The target is rhodanese from a Chromatiales bacterium, possibly a single domain of the protein.

Target sequence: MKLKLGSKELVARAEREIETLTPGEVNERIGKEDVLLIDVRDYRELKKEGKIAGSINVPRGLLEFWIDPDSPYYKDFFDQAEEIIFHCALGLRSALAAQTVRKMGFENVSHMGGGFSQWVEDIGQVESVEK

Starting nanobody, numbered sequentially along the chain: QVQLVESGGGLVQAGDSLRLACAASGIIFDFADMGWFRQAPGKEREYIARITPFTDTTYYADSVKGRYTISRDNAKNTAYLQMNSLKPEDTANYYCAAIVLAPEDGGLFLEYYWGQGTQVTVSS

The structures and effects described here are a structural model's predictions, plausible but untested by experiment.

The first candidate carries Phe109Ile in the nanobody's CDR3, which is predicted to be harmful. Phe109 lies against Arg44, Glu45 and Lys48 on a target helix, and with isoleucine the model can no longer place the binder reliably. These target residues are charged, but their side chains have methylene stretches that a flat ring can cover. A shorter, branched side chain probably cannot span them, and the starting sequence remains the working design.

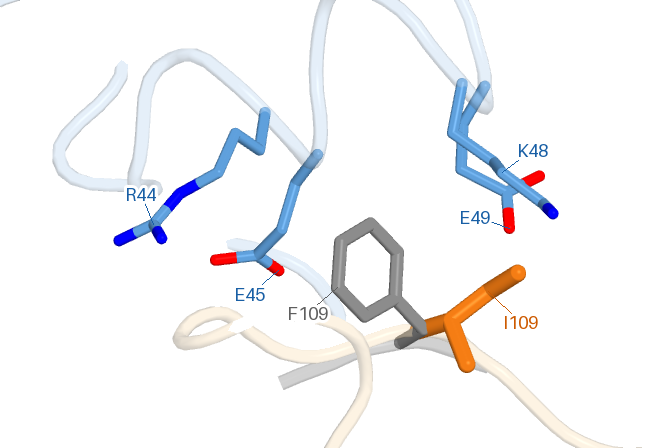
Close-up of Phe109Ile, with the old side chain in gray, the new one in orange and the target's Arg44, Glu45, Lys48 and Glu49 in blue. In every panel, a dashed line is a polar contact in that particular model; the description keeps to bonds found in a majority of the models.

Thr57Arg, in CDR2, is predicted to be helpful. The threonine has no consistent contact with the target, whereas the arginine reaches helical Glu15 and loop residue Thr20, resting against both, forming a salt bridge with the first and hydrogen bonding to the second. Length and positive charge seem to put an idle position to use. Elsewhere, binder Asp30 pairs with target Lys8, binder Tyr59 meets target Pro23, and binder Leu108 trades target Arg93 for Asp42. This candidate becomes the working design.

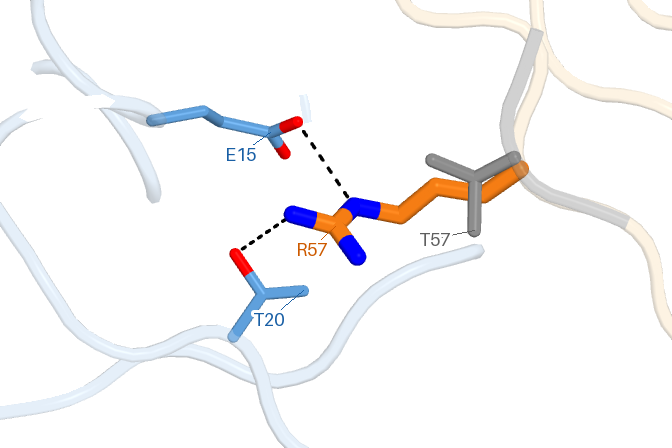
Thr57Arg, shown with Glu15 and Thr20 of the target.

Glu104Tyr changes CDR3, and the prediction is that it is harmful. Glu104 pairs with target Lys48 in the starting complex, though it has no stable partner in the working design. The tyrosine does lean on that lysine, and backbone hydrogen bonds appear elsewhere, but binder Leu108 loses target Asp42 and Arg44, and binder Tyr59 loses target Pro23. The ring may cost more in the fit of the loop than it gains locally, and it removes a charge that complements the lysine. Glu104 stays.

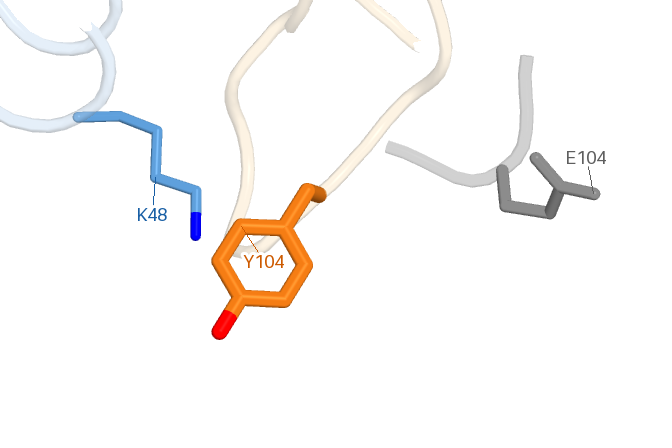
Glu104Tyr beside target Lys48, with the old binder superimposed on the new pose.

Leu108Gly, also in CDR3, is predicted to be very harmful. The leucine nestles against the target's Asp42, Arg44 and Glu45, where a loop runs into a helix, and the glycine version has no dependable binding pose. Glycine both removes the side chain and frees the backbone, so lost packing and a looser CDR3 could each contribute. The mutation is dropped.

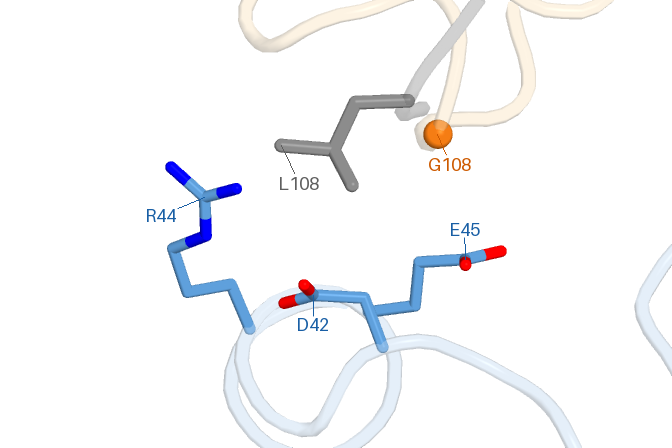
Leu108Gly, with the target's Asp42, Arg44 and Glu45.

For Val100Gly, near the start of CDR3, a strongly harmful effect is predicted. Val100 only grazes target Leu90, yet without it the model cannot settle on a complex. So marginal a contact does not explain the result. More likely the valine, whose branched side chain restricts the backbone, helps hold CDR3 in shape, and it is retained.

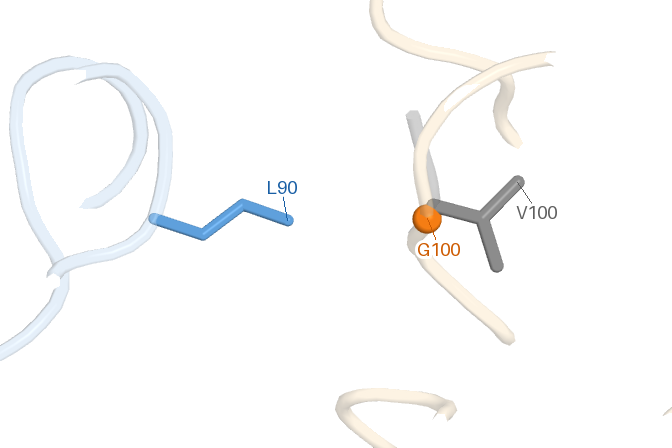
Val100Gly next to target Leu90.

The neighboring mutation Leu101Lys is predicted to be harmless, leaving the design about where it was. Leu101 sits against Leu90 in a target loop. The lysine preserves that contact and adds a salt bridge to target Glu45, but it also brings its positive charge close to target Arg93. Binder Tyr59 and Leu110 lose their contacts with target Pro23 and Ser117, respectively. The gains and losses appear to cancel, and the working design keeps its leucine.

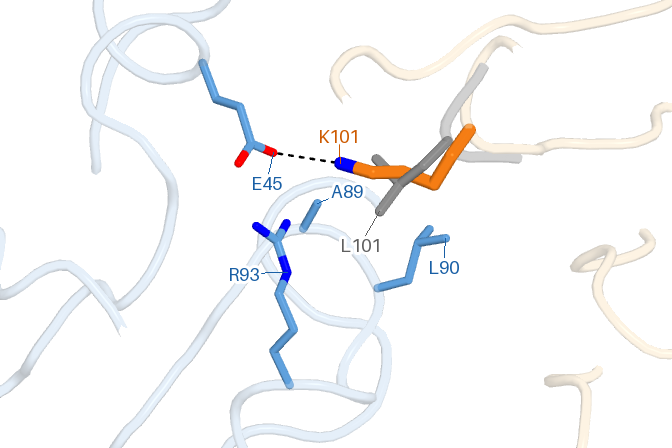
Leu101Lys among the target's Glu45, Ala89, Leu90 and Arg93.

Back in CDR2, Thr55Ser is predicted to be harmful. Thr55 hydrogen bonds to target Glu15 while fitting against both Ala12 and Glu15. Serine keeps the hydrogen bond but loses the packing, which suggests that the threonine's methyl group matters. Distant contacts shift as well: binder Asp105 and Leu110 gain contacts with target Arg44 and Glu49, while binder Tyr59 and Leu108 lose some of theirs. The threonine is kept.

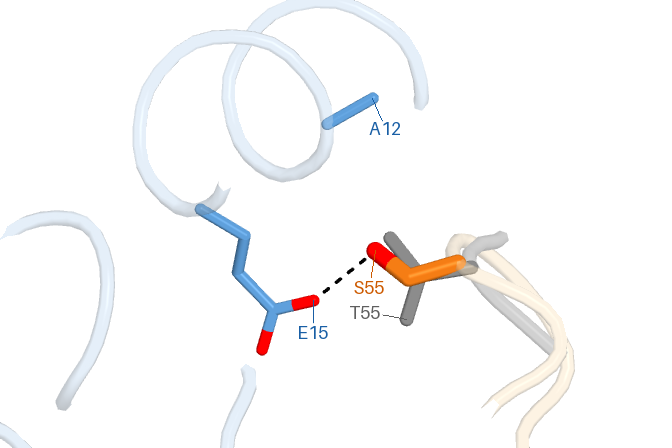
Thr55Ser, shown with target residues Ala12 and Glu15.

The candidate with Tyr59Ala, another CDR2 mutation, also has a harmful predicted outcome. The tyrosine spreads across the target's Thr22, Pro23, Gly113 and Gln118 and hydrogen bonds to the Gly113 backbone. Glycine leaves the main chain exposed, which suits a flat ring with a hydroxyl at its tip. Alanine manages only a faint contact with Gln118, and binder Arg57 loses its hydrogen bond to target Thr20, so the tyrosine may also steady its neighbor. The working design is unchanged.

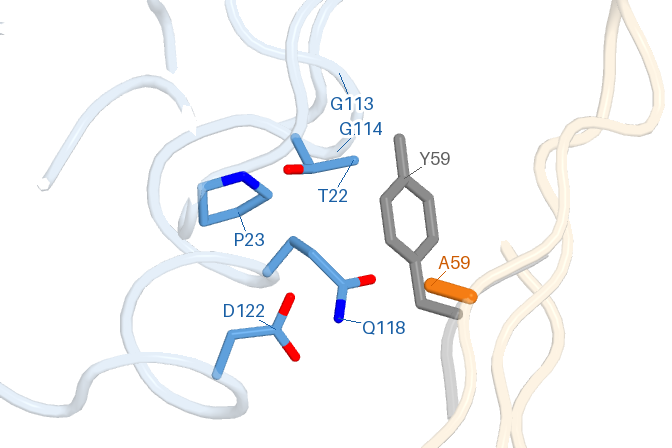
Tyr59Ala, facing the target's Thr22, Pro23, Gly113, Gly114, Gln118 and Asp122.

Leu108Phe puts an aromatic ring at this CDR3 position and is predicted to be harmful. Where leucine fits closely against the target's Asp42, Arg44 and Glu45, phenylalanine merely brushes Glu45 and Arg93. The larger side chain thus makes poorer contact, perhaps because a rigid ring cannot settle into the space that leucine occupies. Leucine stays.

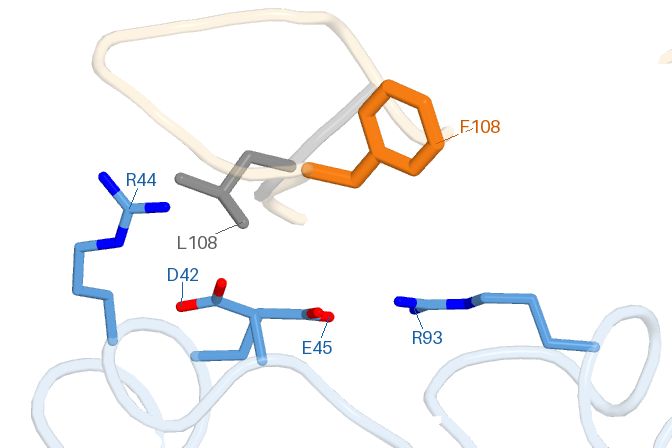
Leu108Phe, with Asp42, Arg44, Glu45 and Arg93 of the target.

At the far end of CDR3, Tyr112Arg is predicted to be harmful. The tyrosine lies at the fringe of the target's Ser117 and Glu121, and the arginine forms a salt bridge with that glutamate. However, contacts disappear between binder Thr55 and target Ala12, binder Phe109 and target Glu45, and binder Leu110 and target Ser117. An ion pair at the edge of an interface often earns little, and the tyrosine may help support the loop. The mutation is not carried forward.

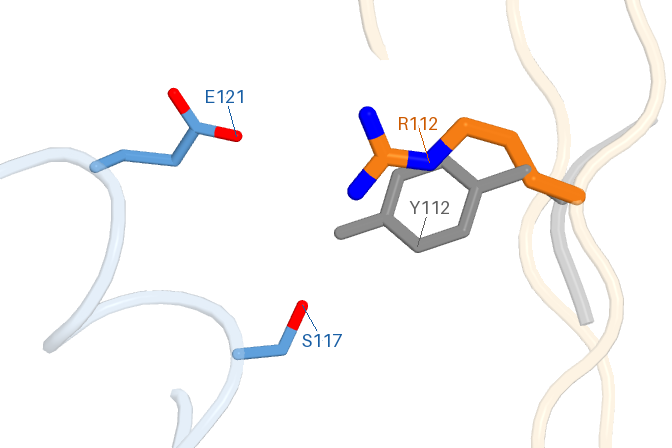
Tyr112Arg near the target's Ser117 and Glu121.

With Leu108Trp, the predicted effect is harmful. The leucine's close fit with target Asp42, Arg44 and Glu45 gives way to a glancing contact with Glu45. Binder Glu104 pairs with target Lys48 and the backbone of binder Gly106 hydrogen bonds to target Arg44, but binder Tyr59 slips off target Pro23. Since glycine, phenylalanine and tryptophan all fare worse than leucine, the site seems to want a medium-sized aliphatic side chain. Leu108 remains in the working design.

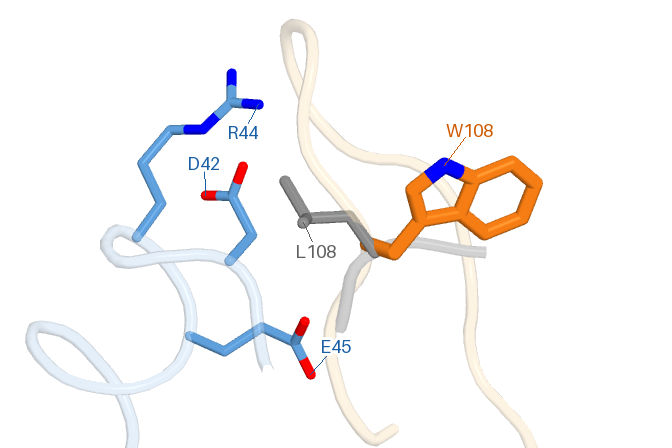
Leu108Trp, shown with target residues Asp42, Arg44 and Glu45.

In CDR1, Phe31Asn is predicted to be severely harmful. Phe31 makes only a passing contact with target Ser7, but the asparagine candidate yields no trustworthy arrangement of the two proteins. As with Val100, the contacts do not account for this. The ring may pack within the nanobody and brace its loops, a job that a small polar side chain would do poorly. Phenylalanine is retained.

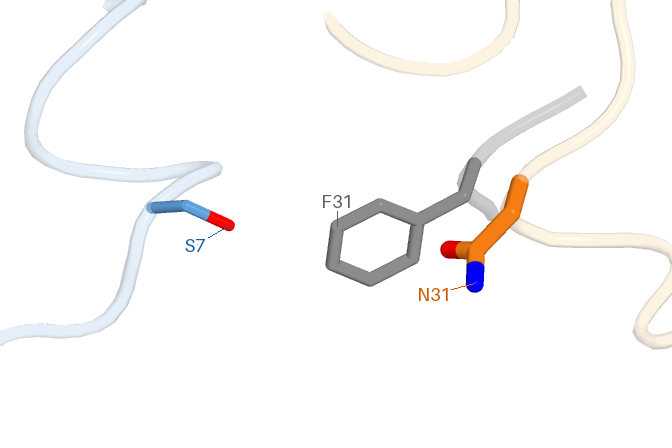
Phe31Asn beside target Ser7.

Pro53Leu, in CDR2, is predicted to be very helpful. Proline touches the target's Leu92, while leucine reaches both Leu92 and Leu90, plausibly burying more of this hydrophobic patch. Removing proline may also let the backbone adjust. Salt bridges form between binder Arg50 and target Glu121 and between binder Glu104 and target Lys48, and the backbone of binder Leu108 hydrogen bonds to target Glu45. Against this, binder Thr55 loses target Ala12 and its hydrogen bond to Glu15, and Leu108 leaves target Asp42. This candidate becomes the working design, carrying both Arg57 and Leu53.

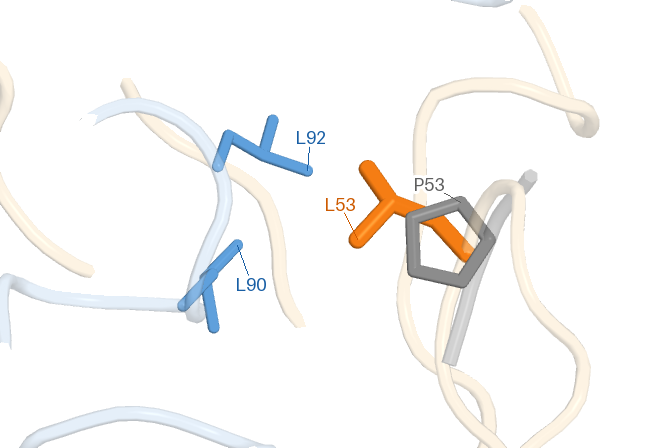
Pro53Leu, with the target's Leu90 and Leu92.

On that background, Tyr59Ser is predicted to be harmful. Serine hydrogen bonds to the target's Gln118 and Asp122, but gives up the tyrosine's broad contact with Thr22, Pro23, Gly113 and Gln118 and its bond to the Gly113 backbone. The salt bridge from binder Arg50 to target Glu121 also goes. Together with the alanine result, this suggests that the position needs the ring's reach and surface, which new polar contacts do not replace. Tyr59 stays.

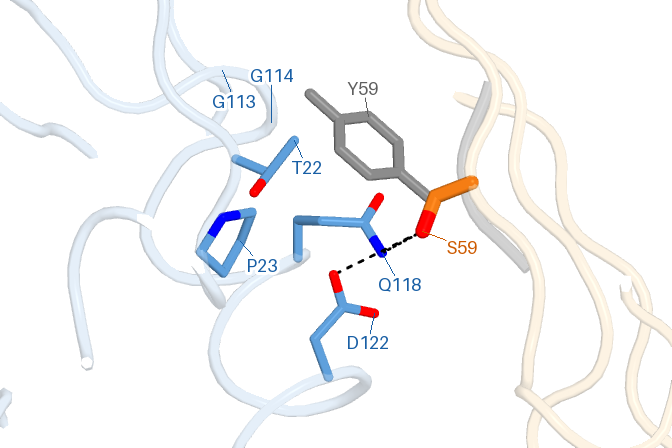
Tyr59Ser, shown with Thr22, Pro23, Gly113, Gly114, Gln118 and Asp122 of the target.

The CDR3 mutation Asp105His comes out as harmful in the prediction. Asp105 makes a backbone hydrogen bond with target Arg44, whereas histidine has no lasting contact with the target. Binder Leu108 shifts toward target Asp42 and Arg44 and loses its backbone bond to Glu45, and binder Phe54 picks up target Ser7. The salt bridges from binder Asp30 and Glu104 to target Lys8 and Lys48 both break. Because the lost bond at position 105 involves the backbone, the aspartate may act by shaping the loop, and it is kept.

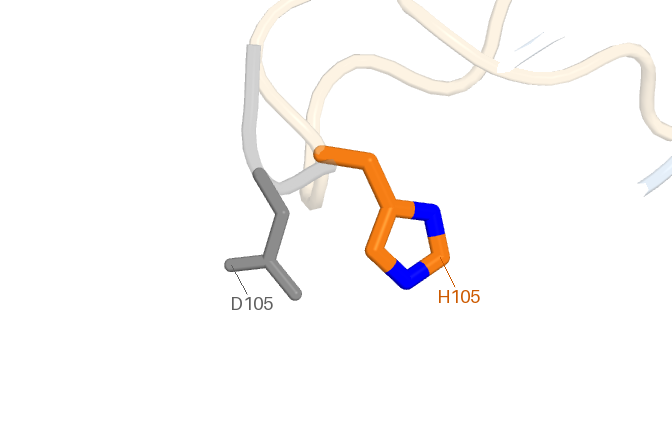
Asp105His, with the old binder superimposed on the new pose and no target residue near enough to be drawn.

The best design overall combines Thr57Arg and Pro53Leu. It is predicted to be a large improvement on the start, although confidence in its modelled interface is only moderate.

Final sequence: QVQLVESGGGLVQAGDSLRLACAASGIIFDFADMGWFRQAPGKEREYIARITLFTDRTYYADSVKGRYTISRDNAKNTAYLQMNSLKPEDTANYYCAAIVLAPEDGGLFLEYYWGQGTQVTVSS

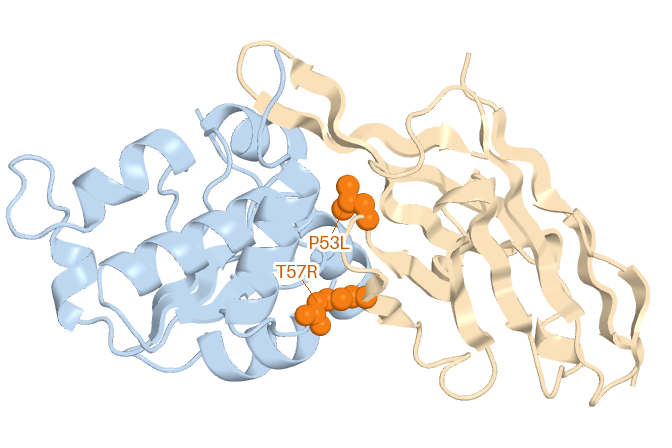
The whole final complex, with the target in pale blue, the binder in pale orange and the side chains that differ from the start as orange spheres.

Against this rhodanese, the predictions favor a binder that covers the hydrophobic patch at target Leu90 and Leu92, here with Leu53, Phe54, Leu101 and Leu110. In CDR2 they also favor a long, positive side chain at 57 for target Glu15 and Thr20, threonine over serine at 55, and tyrosine at 59 to lie across target Thr22, Pro23 and Gly113. Binder Phe37, Tyr47 and Arg50 engage the target helix bearing Ser117, Gln118 and Glu121, though none of the three was varied.

Along the target helix from Arg44 to Glu49, the preference is for leucine at binder position 108, an aromatic ring at 109, and the acidic Glu104 and Asp105 left in place. The predictions argue against shrinking the side chains at 59, 108 and 109, putting a bulky ring at 108, or stripping back Phe31 and Val100, which matter despite hardly contacting the target. Nor do they reward a new salt bridge for its own sake: lysine at 101 brings no net gain, and arginine at 112 does worse than the tyrosine it replaces.